User: Which surface of the target does this binder cover? The target is a MafI family immunity protein from an unclassified Microcoleus, and the binder is an 83-residue minibinder.

Target: MFDYKIVVKKLNEVLDKLKESLSDTQIEFLQSYINAGEWNLALETLCDILIEEEIPIDSRGYELLQEVGNTLSMEKETWEMLKVQVTPREGIIRKISAAMVNHYLSDITVAWFNHHELPPDEMPEYLPLVQWMKQNASNHGDLEYLKLAFEYLLTHPDVNYEDFSGGRYPYDSEDIIEIIDFIYKTIWSDSPPVSRSNSDDVQLVSISLDDWWASREQLPELITSSKYSHW

Starting binder: MSDDEDERNRRRIERLIKFVKKLAKFAKKNGLIEAYLFLRELLRRFRESGLNERDPRIVRDRIKRLMRDRGLRVRRLLRLIRR

Folding the sequences together gives this model.
Amino acid sequence: MFDYKIVVKKLNEVLDKLKESLSDTQIEFLQSYINAGEWNLALETLCDILIEEEIPIDSRGYELLQEVGNTLSMEKETWEMLKVQVTPREGIIRKISAAMVNHYLSDITVAWFNHHELPPDEMPEYLPLVQWMKQNASNHGDLEYLKLAFEYLLTHPDVNYEDFSGGRYPYDSEDIIEIIDFIYKTIWSDSPPVSRSNSDDVQLVSISLDDWWASREQLPELITSSKYSHW
Amino acid sequence: MSDDEDERNRRRIERLIKFVKKLAKFAKKNGLIEAYLFLRELLRRFRESGLNERDPRIVRDRIKRLMRDRGLRVRRLLRLIRR
Repeated sequence: MFDYKIVVKKLNEVLDKLKESLSDTQIEFLQSYINAGEWNLALETLCDILIEEEIPIDSRGYELLQEVGNTLSMEKETWEMLKVQVTPREGIIRKISAAMVNHYLSDITVAWFNHHELPPDEMPEYLPLVQWMKQNASNHGDLEYLKLAFEYLLTHPDVNYEDFSGGRYPYDSEDIIEIIDFIYKTIWSDSPPVSRSNSDDVQLVSISLDDWWASREQLPELITSSKYSHW
Repeated sequence: MSDDEDERNRRRIERLIKFVKKLAKFAKKNGLIEAYLFLRELLRRFRESGLNERDPRIVRDRIKRLMRDRGLRVRRLLRLIRR
């Protein structure tokens, strides 16, 4: 038995990525198939449209189609021809401050020792600190970027972790990864399993926390609001 | 107690000892020799005098007590390293 809620979520994510490339009629048509539980037909029809009209799709979109097709036990010929239409990840790399990540991790790793001398017996003992960190990140508008950074770290375990322990605490990479995994599963419990392609466009960079927050103020209003916020 | 519970308790104790080992290495690396020597002696005691205790709560309390009696606080240790 597969989880059809995940299939629907993935199909809707692909349609959202393609909103500007597909006509309103095509979107309505595909949405009606999805809503009616005709997921094989939805996937076949979407792939046929993309192939016939030569509509490019990014690597994440292709991965989602492949995942849906595999979940539905469909033949790979359904989506496989789209591989030649997958755009390379364009030169937009999301540069995320390693100092920002370390700042929020310190809400767990450093703050714990304000009141304890030994690490917890079990990860759920961190939960009040995780909630506090979540609130802090939300207040600074960092929560979405923190999610991307943690997805990157969880899929790249051989990255240098010296910036994330603060260099001051006796944590090793395994400790830090375990804490990140707990935070991720706690805050983003409904997210799909993390895959390497989720973070192909993420780079952790040596930008100070102050410079990170200053750069956040420079984002165009156009990117953050106009199409999706109804404002 | 079940085999699964025994294994969980062993892992908890192993994590405590691993932390003490890492704290000792950290103290040595940063020139905190008295803290290092104390932590090394604590580890030696666990190896030799029967860290056969199966209850991780008892091991945790013993480690905390020994550190407190020596005046070793992780937070204070880390402040000293900042210099």

Advisor: It covers two mostly looped stretches, Phe113 to Glu122 and Arg168 to Asp175, where acidic side chains surround prolines, a leucine and aromatic rings. Residues numbered above 100 here are the target's; the rest are the binder's. All structures and shifts in binding come from computation, not experiment. Each variant is compared with the template, the best design so far.

User: What happens with p.Ile63Lys, p.Met67Lys, p.Leu72Asn and p.Leu78Gly? Ile63 rests on Leu118 and Leu78 on Tyr169, while Met67 and Leu72 graze Glu117.

Advisor: Predicted affinity falls sharply, with no reliable placement of the binder. Losing hydrophobic cover over both target stretches is a plausible cause.

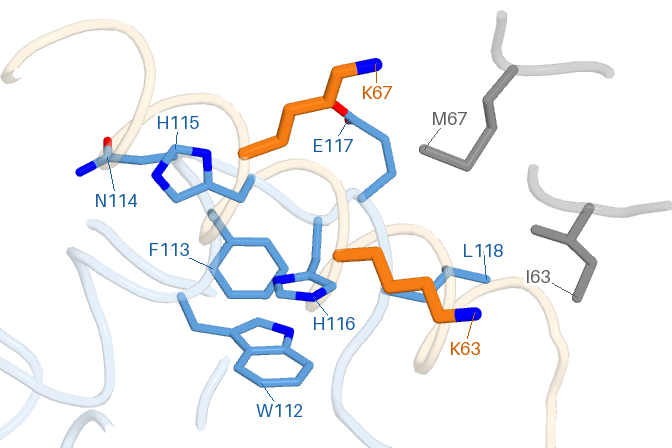
Changes p.Ile63Lys and p.Met67Lys near Glu117 and Leu118, with old side chains gray, new ones orange and target residues blue. These views use one predicted model apiece and draw its polar contacts as dashes; the text counts only contacts that most of the models share.

User: How about p.Leu16Arg, p.Leu23Val, p.Phe26Leu and p.Arg60Gln? Leu16 touches Leu118, Leu23 touches Pro170, and Phe26 lies against Arg168 and Tyr169. Arg60 contacts Leu118, hydrogen-bonds to Pro119's backbone and pairs with Asp121.

Advisor: This variant is predicted to bind far more weakly, and its position is uncertain. Charge beside Leu118 or the lost Asp121 salt bridge could contribute.

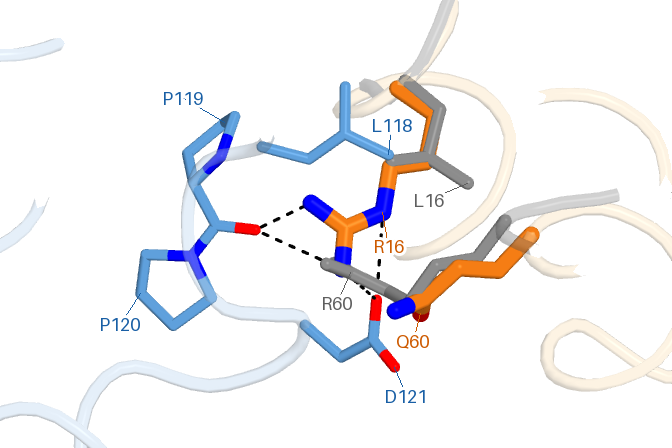
Changes p.Arg60Gln and p.Leu16Arg beside Leu118 to Asp121.

User: And p.Arg12Glu alone? Arg12, in helix 1, forms a salt bridge with Glu122.

Advisor: Predicted affinity falls steeply, leaving no trustworthy complex. The change probably turns attraction to this acidic patch into repulsion.

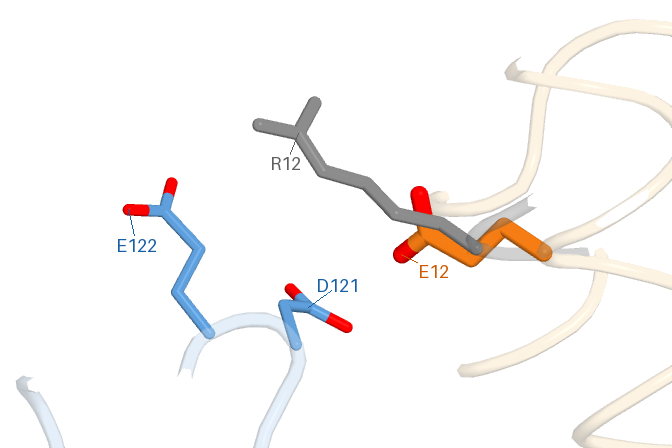
Change p.Arg12Glu near Asp121 and Glu122.

User: What does p.Lys22Tyr do? Lys22 lies against Pro170 and Asp172, with salt bridges to Asp172 and Asp175.

Advisor: Predicted affinity is about the same, so the template stays. Tyr22 keeps the packing without the salt bridges, suggesting that charge is dispensable here.

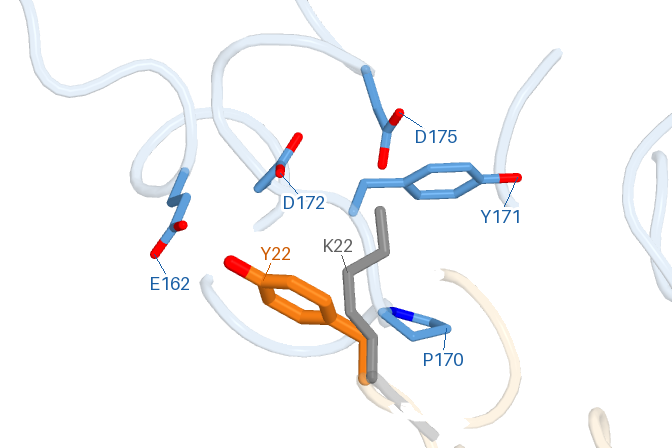
Change p.Lys22Tyr near Pro170, Asp172 and Asp175.

User: Consider p.Arg15Tyr, p.Leu23Gln, p.Phe26Glu and p.Arg75Tyr. Arg15 brushes Asp121, Leu23 and Phe26 cover Arg168 to Pro170, and Arg75 meets Asn114.

Advisor: Much weaker binding is predicted, with no dependable docking. Polar side chains at 23 and 26 may suit the Tyr169 and Pro170 rings poorly.

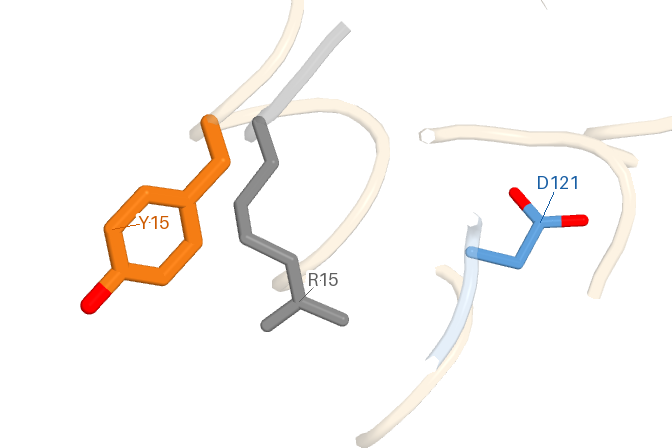
Change p.Arg15Tyr near Asp121.

User: What of p.Lys18Arg, p.Phe19Leu and p.Arg60Leu? Lys18 pairs with Asp172 and Glu174, and Arg60 with Asp121. Phe19 nestles among Phe113, Leu118, Pro119 and Pro170.

Advisor: Predicted affinity falls a long way, and the arrangement is unresolved. Leucine may underfill Phe19's space, and it cannot replace Arg60's polar bonds.

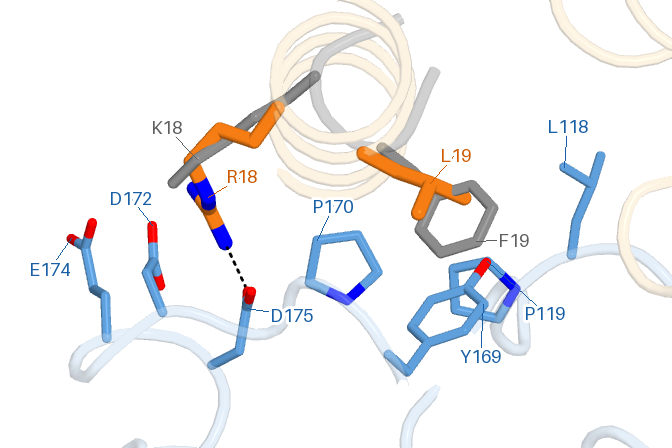
Changes p.Phe19Leu and p.Lys18Arg near Leu118, Pro170, Asp172 and Glu174.

User: And p.Arg15Tyr with p.Leu16Phe and p.Phe26Gln? The old residues are beside Asp121, Leu118 and the Arg168–Tyr169 pair, respectively.

Advisor: The variant is predicted to bind much more weakly, without a credible binding position. Crowding at 16 or lost hydrophobic contact at 26 might be responsible.

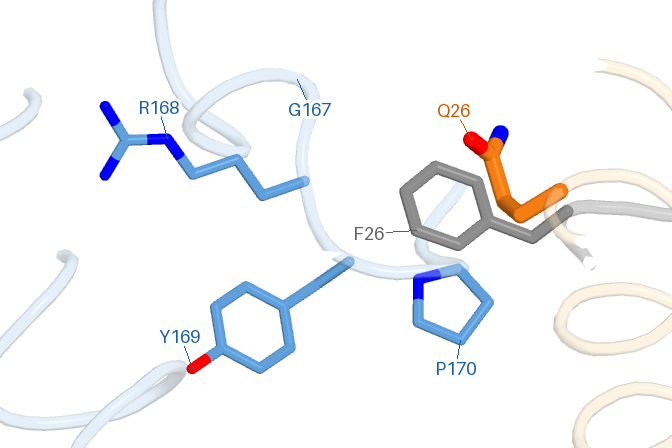
Change p.Phe26Gln beside Gly167 to Pro170.

User: What about p.Lys64Glu? Lys64, in helix 3, leans on Leu118.

Advisor: Predicted affinity rises, making this the template. Glu64 still touches Leu118 and adds a hydrogen bond to Glu117's backbone, while Met67 settles against Glu117. These contacts may explain why an acid suits this spot on an acidic surface.

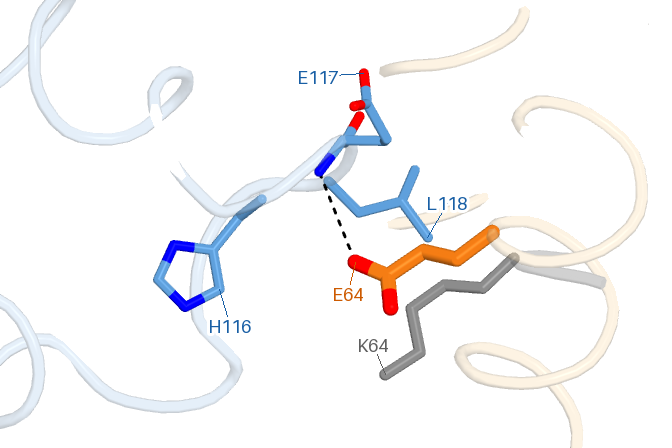
Change p.Lys64Glu beside His116, Glu117 and Leu118.

User: How do p.Arg15Tyr, p.Lys22Ile, p.Leu72Lys and p.Arg73Tyr fare? In this template, Arg15 pairs with Glu178, and Lys22 with Asp172 and Asp175. Leu72 skims Glu117, while Arg73 pairs with it and hydrogen-bonds to Asn114's backbone.

Advisor: There is a large fall in predicted affinity, and no convincing complex. Removing several salt bridges together may be too costly. Every variant containing Tyr15 fares badly, but none isolates it.

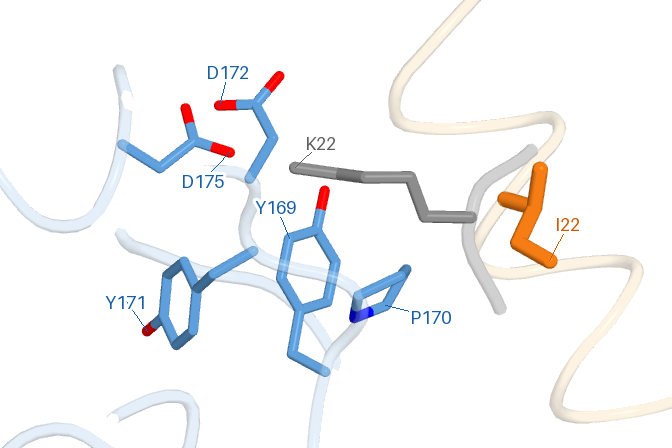
Change p.Lys22Ile near Pro170, Asp172 and Asp175.

User: And p.Leu23Ala? Leu23 now only just reaches Pro170.

Advisor: It is predicted to bind more weakly. Ala23 and Leu77 both come against Tyr169, so the contacts don't explain the loss. Leucine's bulk may support the binder's own packing.

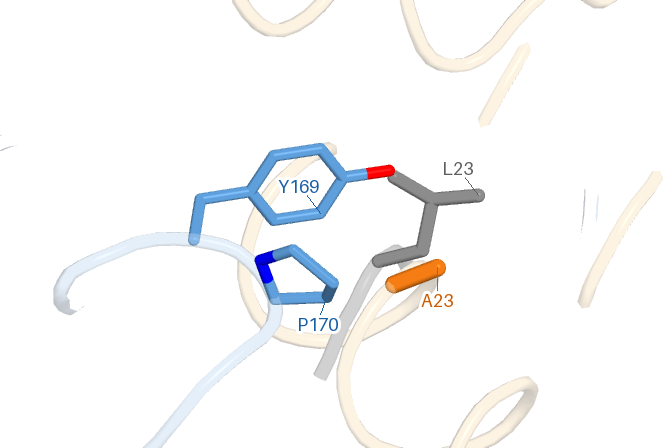
Change p.Leu23Ala near Tyr169 and Pro170.

User: Take p.Leu16Glu, p.Phe26Tyr, p.Arg73Asp and p.Ile81Leu. Leu16 sits on Leu118, Phe26 on Tyr169, and Arg73 bonds with Asn114 and Glu117. Ile81 grazes Tyr169.

Advisor: Predicted affinity falls heavily, and the binder's placement is unreliable. Asp73 could repel Glu117, and Glu16 would put charge against a hydrophobic side chain.

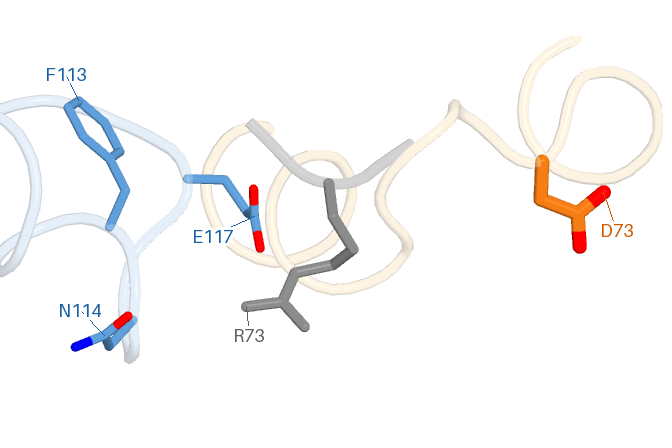
Change p.Arg73Asp near Phe113, Asn114 and Glu117.

User: What does p.Glu64Tyr do? Glu64 touches Leu118 and hydrogen-bonds to Glu117's backbone.

Advisor: Predicted affinity falls. Tyr64 rests on Glu117 but loses both earlier contacts, and Met67 leaves Glu117. New salt bridges from Arg8 to Glu122 and Arg12 to Asp121 apparently don't compensate.

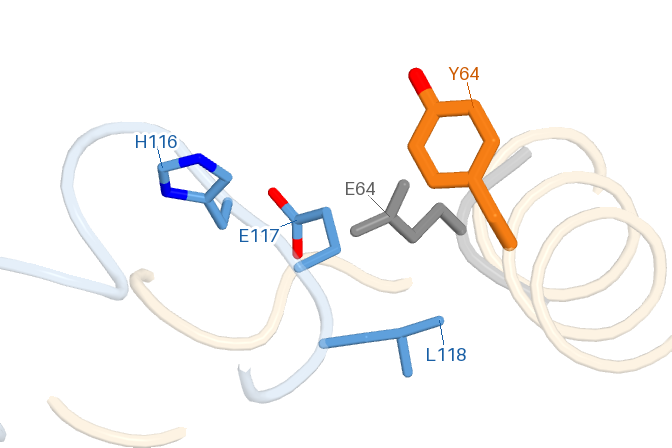
Change p.Glu64Tyr beside His116, Glu117 and Leu118.

User: How about p.Phe19Ile, p.Lys22Arg, p.Phe26Leu and p.Arg73Asn? Phe19 spans both target stretches, Lys22 pairs with Asp172 and Asp175, Phe26 meets Tyr169, and Arg73 holds Asn114 and Glu117.

Advisor: Far weaker binding is predicted, with no settled orientation. Losing the Phe19 ring is again a suspect, though it is not tested alone.

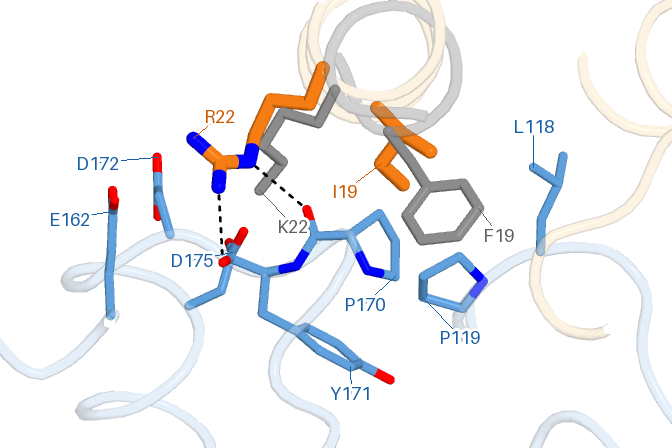
Changes p.Phe19Ile and p.Lys22Arg near Leu118, Pro170, Asp172 and Asp175.

User: And p.Arg12Lys, p.Lys22Leu, p.Phe26Leu and p.Leu80Arg? Arg12 pairs with Glu122, Lys22 with Asp172 and Asp175, and Phe26 touches Tyr169. Leu80 has no lasting target contact.

Advisor: This variant is predicted to bind more tightly and becomes the template. Lys12 keeps the Glu122 salt bridge and touches Asp121. Leu22 lies along Pro170, Tyr171 and Asp172, Leu26 meets Arg168 and Pro170, and Leu23 regains Pro170. Arg80 stays off the target, and Met67 loses its hold on Glu117.

Hydrophobic enclosure of Pro170 may help, although no single change can take the credit. The earlier losses involving Leu26 probably depend on its companions.

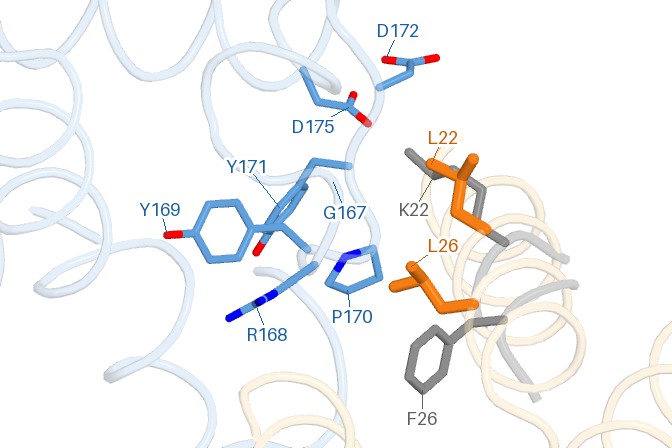
Changes p.Lys22Leu and p.Phe26Leu around Arg168 to Asp172.

User: What about p.Leu32Phe, p.Met67Arg and p.Arg73Ser? Leu32 makes no steady target contact. Met67 brushes Glu117 and Leu118, and Arg73 now just grazes Glu117.

Advisor: Predicted affinity rises, and this becomes the template. Arg67 packs against Glu117 and forms a salt bridge, Ser73 remains marginal, and Phe32 stays off the target. Leu78 gains contact with Tyr169, while Leu16 loosens from Leu118 and Arg75 loses a hydrogen bond to Asn114. Position 67 may present a positive charge to Glu117 better than 73, though that change isn't isolated.

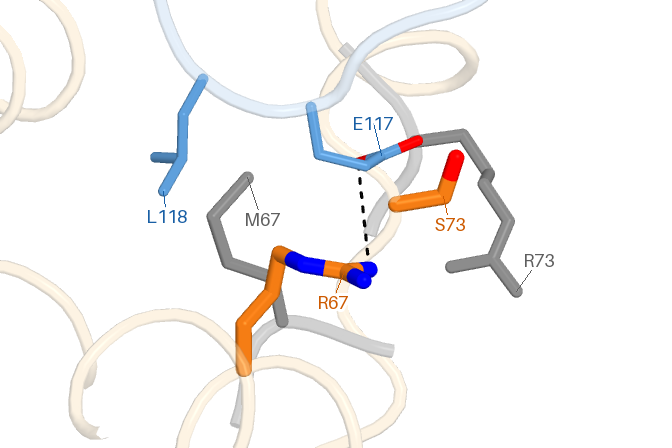
Changes p.Met67Arg and p.Arg73Ser near Glu117 and Leu118.

User: And p.Leu16Ile, p.Phe19Gly, p.Leu26Gln and p.Glu64Asp? Leu16 skims Leu118, Glu64 rests on it, Phe19 spans both stretches, and Leu26 covers Arg168 to Pro170.

Advisor: Predicted affinity falls drastically, with no believable docking. Glycine would empty the central hydrophobic space, and Gln26 may cover Pro170 poorly.

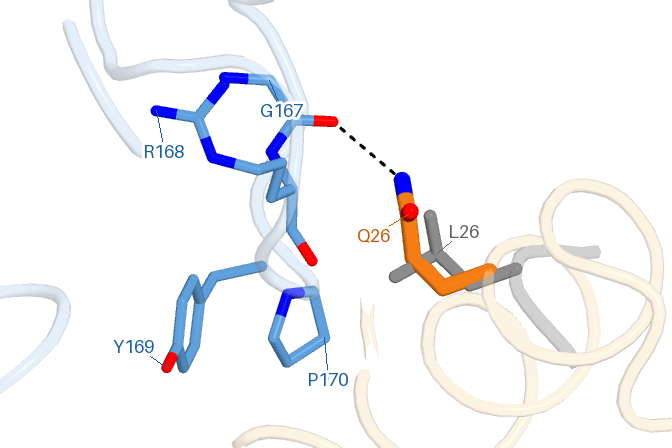
Change p.Leu26Gln beside Gly167 to Pro170.

User: What does p.Asp61Glu do? Asp61, in helix 3, makes no consistent target contact.

Advisor: Predicted affinity is essentially unchanged, so the template stays. Glu61 also stays clear of the target and keeps the same charge, which probably explains it.

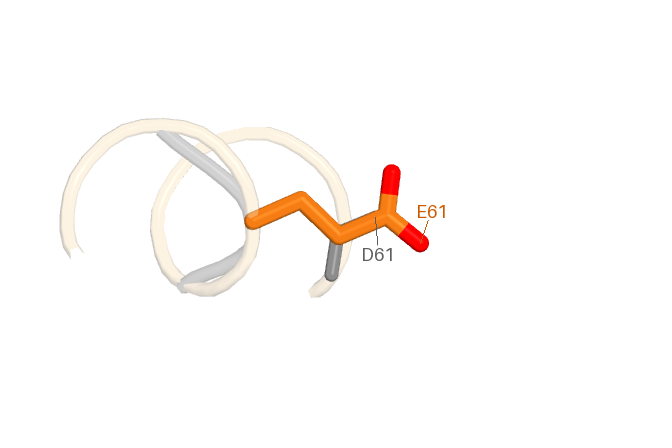
Change p.Asp61Glu, with no target residue close enough to draw.

User: Which design is best overall, and what does this target want?

Advisor: The best carries p.Arg12Lys, p.Lys22Leu, p.Phe26Leu, p.Leu32Phe, p.Lys64Glu, p.Met67Arg, p.Arg73Ser and p.Leu80Arg. It is predicted to bind far more tightly than the start, with a confidently modelled interface.

Its sequence: MSDDEDERNRRKIERLIKFVKLLAKLAKKNGFIEAYLFLRELLRRFRESGLNERDPRIVRDRIERLRRDRGLSVRRLLRRIRR

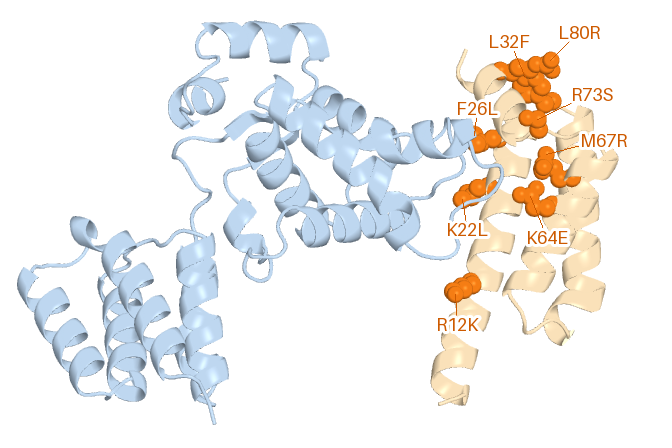
The whole final complex, with the target pale blue, the binder pale orange and side chains that differ from the start as orange spheres.

The predictions favor a hydrophobic center. Phe19 joins Phe113, Leu118, Pro119 and Pro170, leucines at 22, 23, 26 and 78 surround Pro170, and Ile63 and Val74 cover Leu118 and Phe113.

Around it, they favor positive side chains facing acids: Lys12 with Glu122, Arg15 with Glu178, Lys18 with Asp172, Glu174 and Asp175, Arg60 with Asp121, and Arg67 with Glu117. Position 64 does best with glutamate, which touches Leu118, although its backbone hydrogen bond does not persist in the final model.

Single changes argue against glutamate at 12, alanine at 23 and tyrosine at 64. With less certainty, the combined changes argue against shrinking Phe19, replacing Arg15 or Arg60, and putting charged or strongly polar side chains at 16, 23 or 26.